Engineer: The target is ribonuclease VapC from Nitratireductor sp.

Target sequence: MTAKYMLDTNVVSAIVSRRSEKLLEKVTATPPGQFCVSAITAGEIEFGLALRPEATRLRHAVSLFMAEVNILPWNGEVALSYGRLRARLVKAGLGLGSIDMLIAAHSLHEGRILVTNDKAFFAIPGFAVEDWNA

Starting minibinder: MKIEKRFEKLKKKAGSDNSYVLEIADIFIKQEAKEEKEYAGLSKEEAEKWRKKMEDRMDNLLERLEKYLKEDDEEEEKRRQ

Folding the sequences together gives this model.
Amino acid sequence: MTAKYMLDTNVVSAIVSRRSEKLLEKVTATPPGQFCVSAITAGEIEFGLALRPEATRLRHAVSLFMAEVNILPWNGEVALSYGRLRARLVKAGLGLGSIDMLIAAHSLHEGRILVTNDKAFFAIPGFAVEDWNA
Amino acid sequence: MKIEKRFEKLKKKAGSDNSYVLEIADIFIKQEAKEEKEYAGLSKEEAEKWRKKMEDRMDNLLERLEKYLKEDDEEEEKRRQ
Repeated sequence: MTAKYMLDTNVVSAIVSRRSEKLLEKVTATPPGQFCVSAITAGEIEFGLALRPEATRLRHAVSLFMAEVNILPWNGEVALSYGRLRARLVKAGLGLGSIDMLIAAHSLHEGRILVTNDKAFFAIPGFAVEDWNA
Repeated sequence: MKIEKRFEKLKKKAGSDNSYVLEIADIFIKQEAKEEKEYAGLSKEEAEKWRKKMEDRMDNLLERLEKYLKEDDEEEEKRRQ
């Protein structure tokens, strides 16, 4: 089964910390195997955990969650999609942070729906994105 | 059913400070309980393969949960010393 939804870093964090009741309800209602993350997101999550090595219970919860999602590699083919997306956004006068642009390109390349609450992604024309807090 | 009973046993043994991992496990167990609606439209052979895959997934989830609960208990004991 191919995962339909790619989760960004903030959404994963919100799920693990239970910061949004609406997000949790949608996640629980979603069939098994429908979530993926970019390897970029996995790296950002590990960065946050590495800054707080004493938070072992948080690490265990993150580890349990991440074992149930598909981590997609960010490779050379994604890099071509990234270059094209970056040029398109520059020509359109649109901006994303560097990490966000890597994740957006990954979601676009893989044909997934990006789940995020960052409004910058919604400005990208034709980009498949959903806000599960709305 | 079988998974839910195993999960409840682990919850009963866990201390109150283990809520994060227990709550994450609960999400995935609830997802699995809803999967039976996913069998609609599948052949008998396809449904059986899907069921076995989901059973293996839940077994692995509970094994990881048990491991992390043990590690949390060991760290709690170290803090008391």

Analyst: All structures and binding outcomes here are computed predictions, not laboratory measurements.

Engineer: Binder Glu71, in helix 3, hydrogen-bonds to target His60 and rests against it. Good or bad for predicted binding: glutamate 71 to leucine?

Analyst: Good, and this mutant becomes the baseline. Leu71 lies against His60 without the hydrogen bond, which suggests that a nonpolar contact serves here. Elsewhere, binder Ile24 gains target Ala61, while binder Arg57 loses target Pro32.

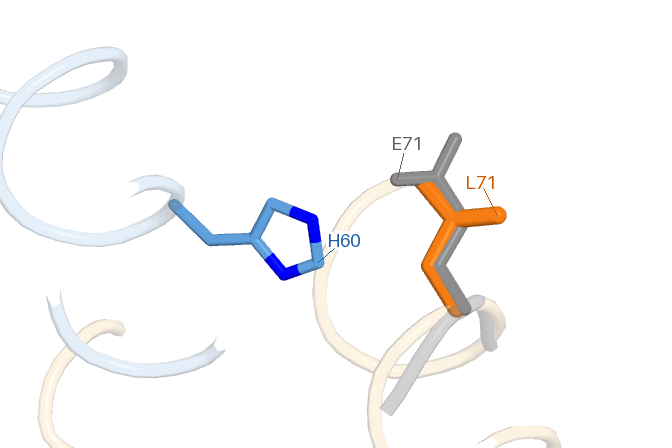
Glutamate 71 to leucine beside target His60, with the old side chain gray, the new one orange and the target blue. Throughout, dashed lines are the polar contacts of just the one model drawn; the discussion ignores those that don't recur across predictions.

Engineer: In helix 2, binder Gln31 hydrogen-bonds to the backbone of target Val27 and Thr30 and lies along the Thr30 to Pro32 loop. Binder Lys34 grazes target Thr28 and Ala29. Before I order glutamine 31 to tyrosine with lysine 34 to serine, is the pair expected to hurt binding?

Analyst: Yes, predicted binding suffers badly, and no reliable complex emerges. Tyrosine may be unable to reproduce glutamine's backbone bonds, but either mutation could be responsible.

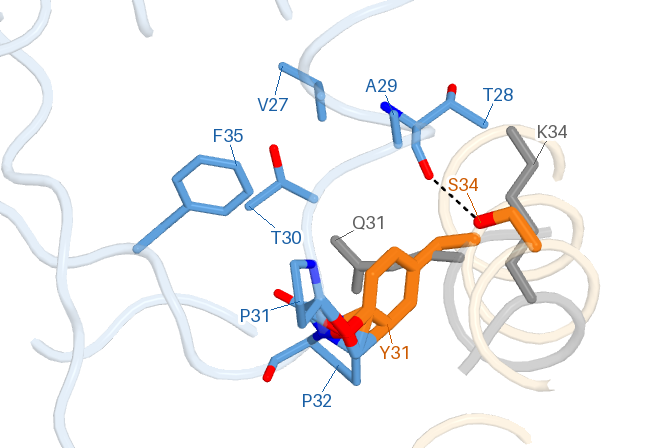
Glutamine 31 to tyrosine and lysine 34 to serine, with target Val27 through Pro32.

Engineer: Binder Tyr20, in helix 2, contacts target Arg57, Leu58 and Ala61. Binder Leu61, in helix 3, meets target Leu64 and Glu68. Would tyrosine 20 to valine with leucine 61 to lysine bind more weakly than the baseline, or more strongly?

Analyst: Far more weakly, by prediction, with no dependable placement. Valine may be too short to reach, or lysine may bring an unwelcome charge beside the nonpolar Leu64.

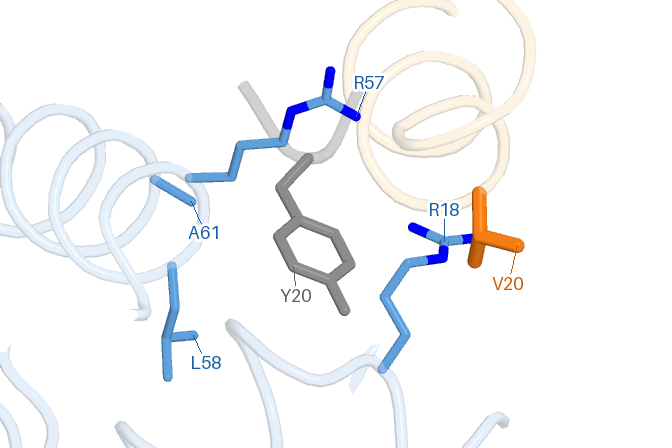
Tyrosine 20 to valine, laid onto the earlier pose, with target Arg57, Leu58 and Ala61.

Engineer: Tyr20 has those same contacts, and binder Glu38, in helix 2, just brushes target Pro31. With tyrosine 20 to leucine and glutamate 38 to arginine, does the binder still hold on as well?

Analyst: Yes, and it is predicted to hold better, so both mutations join the baseline. Leu20 keeps target Leu58 and Ala61 but gives up Arg57, and Arg38 settles against Pro31. Binder Arg57 regains target Pro32, while binder Ile24 loses Ala61. Leucine plausibly suits the nonpolar patch, and arginine's long chain may cover the proline, but the credit cannot be divided.

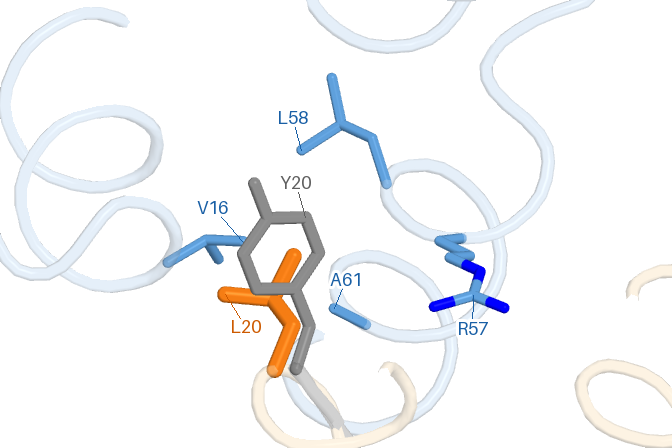
Tyrosine 20 to leucine, with target Val16, Arg57, Leu58 and Ala61.

Engineer: In helix 3, binder Met54 has no stable target contact, while binder Arg57 touches target Pro32 and forms a salt bridge with Glu68. Identify the impact of methionine 54 to leucine with arginine 57 to phenylalanine.

Analyst: Computed binding strength decreases sharply, leaving no trustworthy pose. The lost salt bridge is a plausible cause, though this pair does not isolate it.

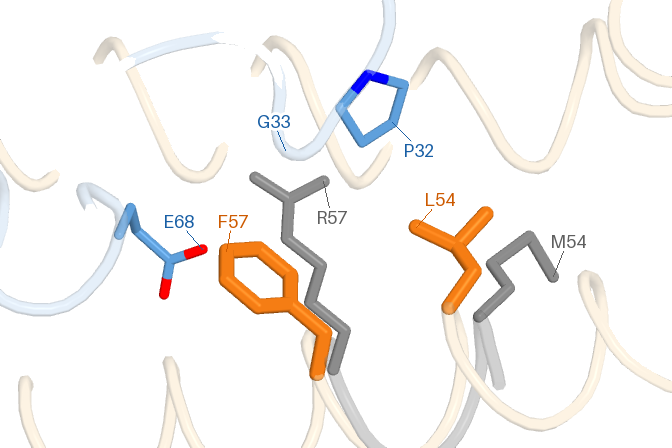
Arginine 57 to phenylalanine and methionine 54 to leucine, laid onto the earlier pose, with target Pro32 and Glu68.

Engineer: Is binding preserved with arginine 57 to phenylalanine alone, at that same contact with target Pro32 and Glu68?

Analyst: No, predicted binding is greatly reduced, and the pose is again uncertain. This mutation is enough to do the damage. A ring could cover a proline, but it cannot pair with Glu68, so the positive charge probably matters.

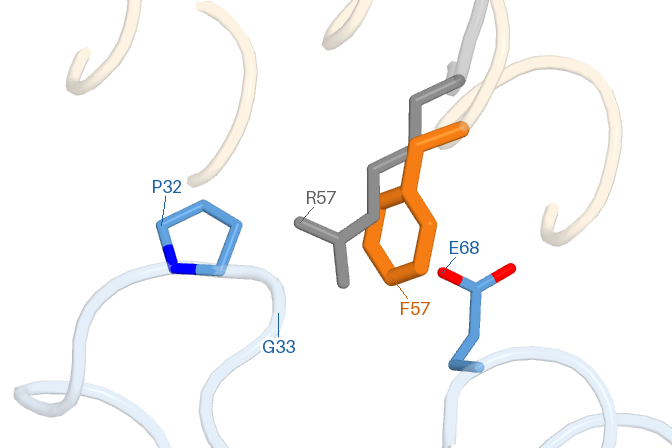
Arginine 57 to phenylalanine, laid onto the earlier pose, with target Pro32, Gly33 and Glu68.

Engineer: Binder Phe28, in helix 2, sits against target Phe65 and Glu68. Binder Tyr68, in helix 3, covers target His60, Ser63 and Leu64. Good or bad: phenylalanine 28 to tyrosine with tyrosine 68 to leucine?

Analyst: Very bad for predicted binding, with no convincing complex. Burying a new hydroxyl at 28 may be costly, as may losing the broad ring at 68.

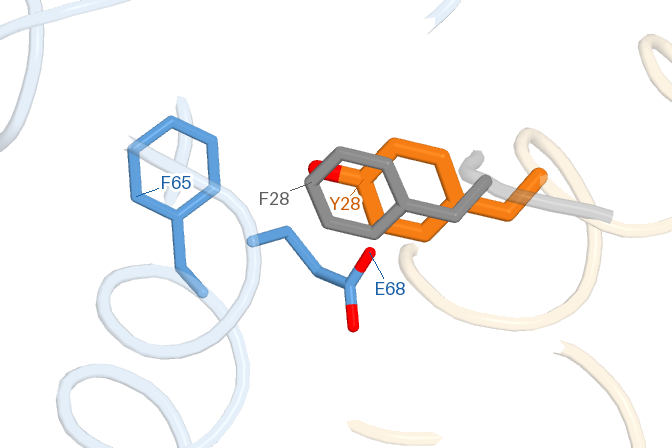
Phenylalanine 28 to tyrosine, laid onto the earlier pose, with target Phe65 and Glu68.

Engineer: Binder Lys34 only skims target Thr28 and Ala29. Before lysine 34 to asparagine goes on the order sheet, does it hurt binding?

Analyst: Yes, modelled binding suffers severely, and the binder has no clear placement. Such light contacts do not explain this. One possibility is that asparagine, a poor helix former, unsettles helix 2.

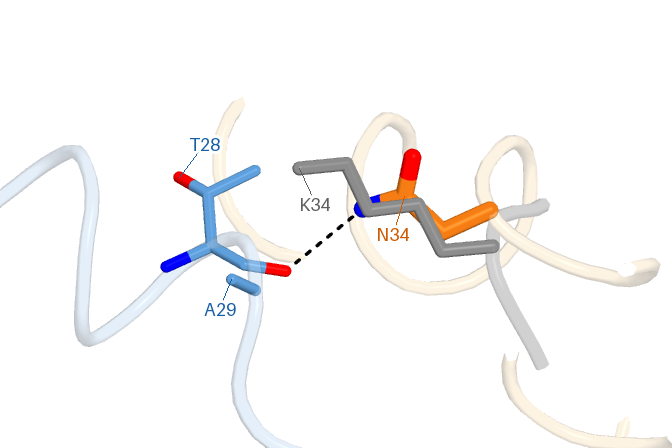
Lysine 34 to asparagine, with target Thr28 and Ala29.

Engineer: Binder Asp17, in a loop, makes a backbone hydrogen bond with target Arg57, and Gln31 bonds to the target backbone at Val27 and Thr30. Would aspartate 17 to asparagine with glutamine 31 to lysine be weaker or stronger?

Analyst: Much weaker, the prediction says, and no pose is credible. Lysine cannot both donate and accept hydrogen bonds as glutamine's amide does, and its charge may fit poorly there. The mutation at 17 could also contribute.

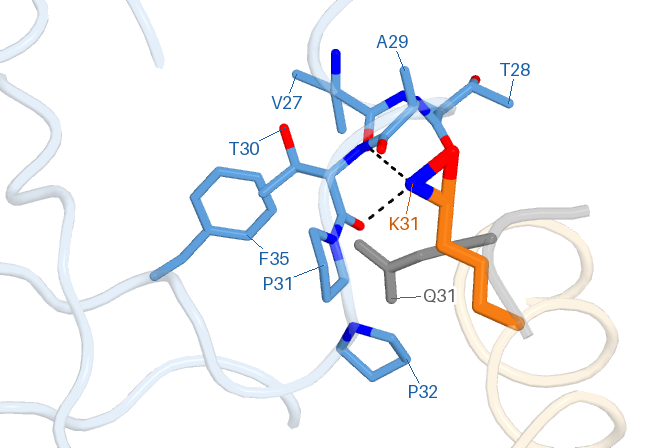
Glutamine 31 to lysine, with target Val27 through Pro32.

Engineer: In helix 2, binder Glu23 lies against target Arg18 in a salt bridge, and binder Ile27 lightly touches target Ile15, Arg18, Leu24, Val27 and Thr28. With glutamate 23 to aspartate and isoleucine 27 to glutamine, does the mutant hold on as well?

Analyst: No, it is predicted to hold far less well, with no settled pose. Glutamine may be too polar for that largely hydrophobic patch, or aspartate may weaken the helix.

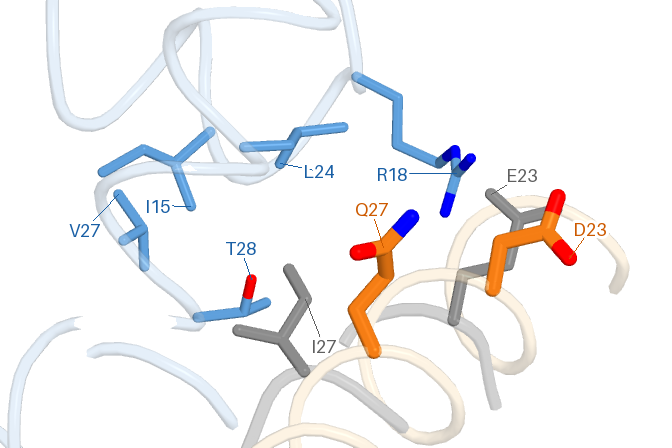
Isoleucine 27 to glutamine and glutamate 23 to aspartate, with target Ile15, Arg18, Leu24 and Val27.

Engineer: Binder Leu61 meets target Leu64 and Glu68. One turn along, binder Arg64 contacts target Leu64 and Ala67 and pairs with Glu68. What is the impact of leucine 61 to proline with arginine 64 to glutamate?

Analyst: Expected binding strength falls steeply, and no contacts can be trusted. Proline probably disrupts helix 3, and glutamate would face the like charge of Glu68. Either might suffice.

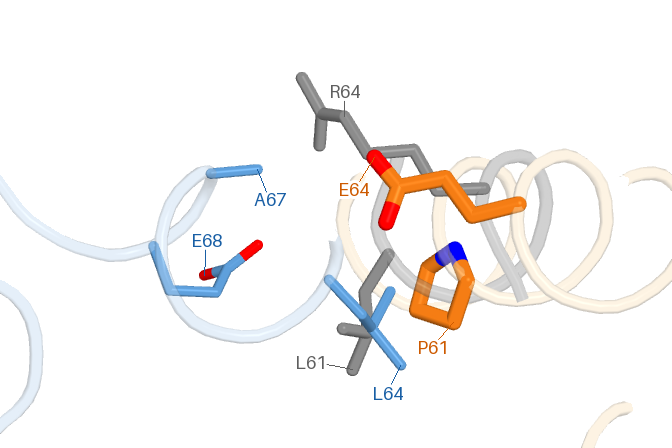
Arginine 64 to glutamate and leucine 61 to proline, laid onto the earlier pose, with target Leu64, Ala67 and Glu68.

Engineer: Binder Met58, in helix 3, makes no consistent target contact. Is binding preserved with methionine 58 to tyrosine?

Analyst: No, computed binding is much reduced, without a reliable pose. The contacts offer no explanation, though a bulky ring might disturb the binder's own packing.

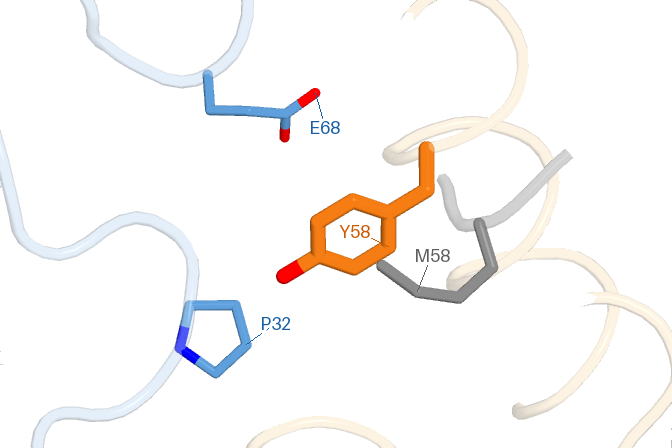
Methionine 58 to tyrosine, with target Pro32 and Glu68.

Engineer: Binder Gln31 has its bonds to the backbone of target Val27 and Thr30, and binder Arg38 rests on target Pro31. Good or bad: glutamine 31 to threonine with arginine 38 to phenylalanine?

Analyst: Bad, by a wide predicted margin, and the placement is unresolved. Threonine may be too short to reach the backbone. That fits the other replacements of Gln31, although each comes with a second mutation.

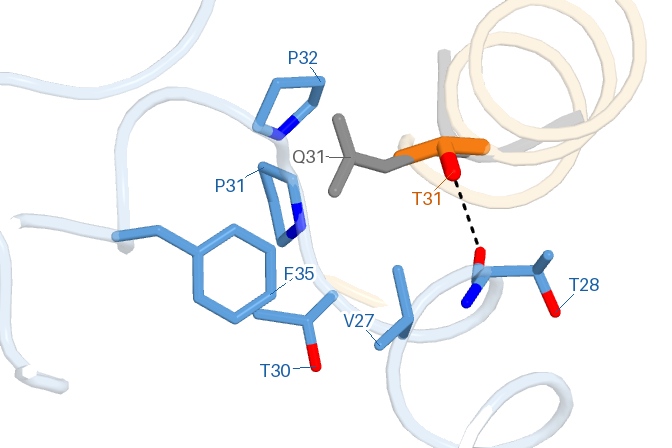
Glutamine 31 to threonine, with target Val27, Thr30, Pro31 and Pro32.

Engineer: Binder Phe28 leans on target Phe65 and Glu68, while Lys34 grazes target Thr28 and Ala29. Before I order phenylalanine 28 to serine with lysine 34 to asparagine, does that hurt binding?

Analyst: Yes, predicted binding suffers heavily, with no dependable complex. Serine would probably leave a gap beside Phe65, but Asn34 is very damaging alone, so this says little about position 28.

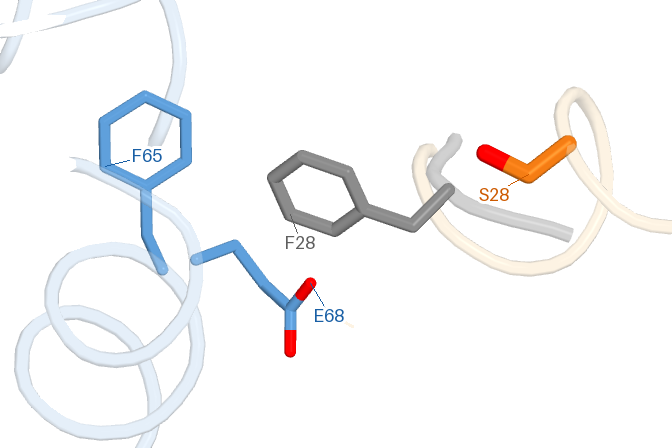
Phenylalanine 28 to serine, laid onto the earlier pose, with target Phe65 and Glu68.

Engineer: Binder Glu35, in helix 2, touches target Pro32, as does binder Arg57, which also pairs with target Glu68. Would glutamate 35 to isoleucine with arginine 57 to asparagine be weaker or stronger?

Analyst: Far weaker is the expectation, and the pose is uncertain. As with phenylalanine at 57, the missing salt bridge is a likely cause, though Ile35 may share the blame.

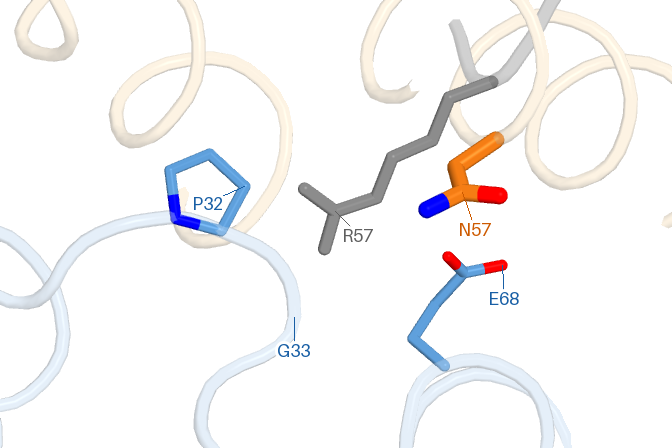
Arginine 57 to asparagine, with target Pro32, Gly33 and Glu68.

Engineer: Binder Glu23 forms a salt bridge with target Arg18, and binder Glu76, in helix 3, forms one with target Arg57. With glutamate 23 to aspartate and glutamate 76 to arginine, does it still hold on as well?

Analyst: No, its modelled hold is much poorer, with no clear placement. Arg76 may repel target Arg57. Aspartate at 23 also appears in both this mutant and an earlier poor one, so it remains a suspect.

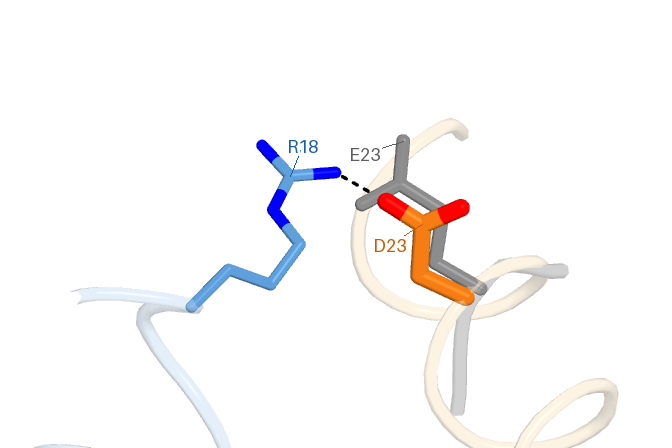
Glutamate 23 to aspartate, with target Arg18.

Engineer: Starting from those same two salt bridges, identify the impact of glutamate 23 to glycine with glutamate 76 to glutamine.

Analyst: Predicted binding strength increases, and both mutations enter the baseline. Gly23 hardly reaches Arg18, while Gln76 lies against target Arg57, which gains a salt bridge with binder Asp72. Binder Val21 picks up target Leu64, and binder Ile24 picks up target Ile15. Binder Leu20, Gln31 and Leu71 lose their packing against target Ala61, Thr30 and His60, respectively.

Neither original bridge seems essential, so losing the Arg18 pairing is unlikely by itself to explain the Asp23 mutants. The gain may come from a small resettling of the interface, and neither mutation can claim it alone.

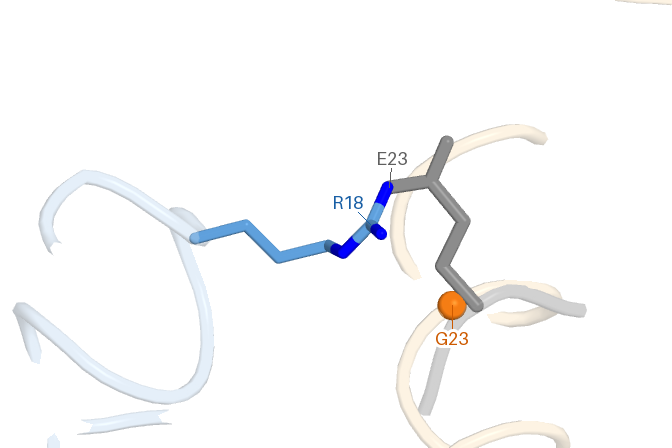
Glutamate 23 to glycine, with target Arg18.

Engineer: Binder Glu35 now touches target Pro31 and Pro32, and binder Arg79, in helix 3, hydrogen-bonds to the backbone of target Glu54. Is binding preserved with glutamate 35 to phenylalanine and arginine 79 to histidine?

Analyst: Yes, predicted binding is essentially preserved, and the baseline stays as it is. Phe35 spreads across target Ala29 through Pro32, His79 makes no lasting contact, and binder Gln31 loses Pro31. The gains and losses may cancel, or both may be small.

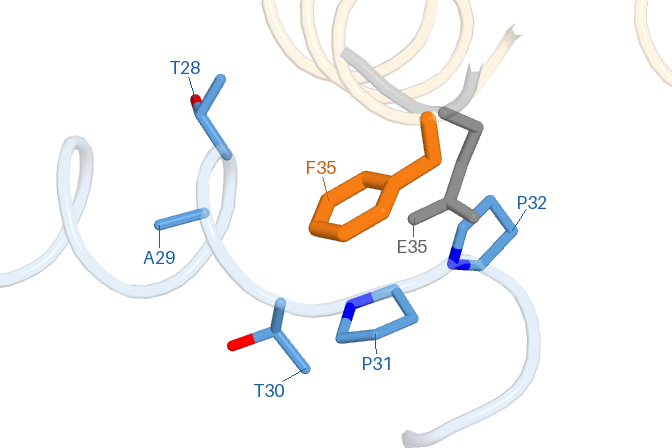
Glutamate 35 to phenylalanine, with target Thr28 through Pro32.

Engineer: Which design is best overall?

Analyst: The one carrying tyrosine 20 to leucine, glutamate 23 to glycine, glutamate 38 to arginine, glutamate 71 to leucine and glutamate 76 to glutamine. It is predicted to bind far better than the start, with a confidently modelled interface.

Final sequence: MKIEKRFEKLKKKAGSDNSLVLGIADIFIKQEAKEEKRYAGLSKEEAEKWRKKMEDRMDNLLERLEKYLKLDDEEQEKRRQ

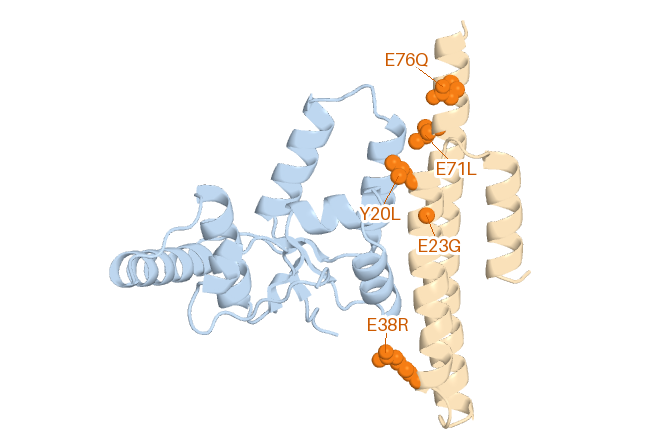
The whole final complex, with the target pale blue, the binder pale orange and side chains that differ from the start as orange spheres.

Engineer: What does this target want from a binder?

Analyst: The predictions favor a nonpolar center. Binder Leu20, Val21, Ile24, Phe28, Leu61 and Tyr68 cover target Ile15, Val16 and the helix face from Leu58 to Phe65. Beside that center, they favor arginine at binder 57 to pair with target Glu68. Glutamine at 31 appears suited to bonding with the target backbone at Thr30, though that evidence comes from paired mutations. At the edges, binder Arg38 covers target Pro31, and an acidic Asp72 with a neutral Gln76 meets target Arg57. The glutamates at binder 23, 35, 71 and 76 look replaceable.

The clearest things to avoid in the binder are phenylalanine at 57, asparagine at 34 and tyrosine at 58, each very damaging to predicted binding alone. The latter two show that a residue with little target contact is not necessarily free to change. Less certainly, the predictions disfavor polar groups on the hydrophobic patches, proline within helix 3, and like charges facing target Glu68 or Arg57.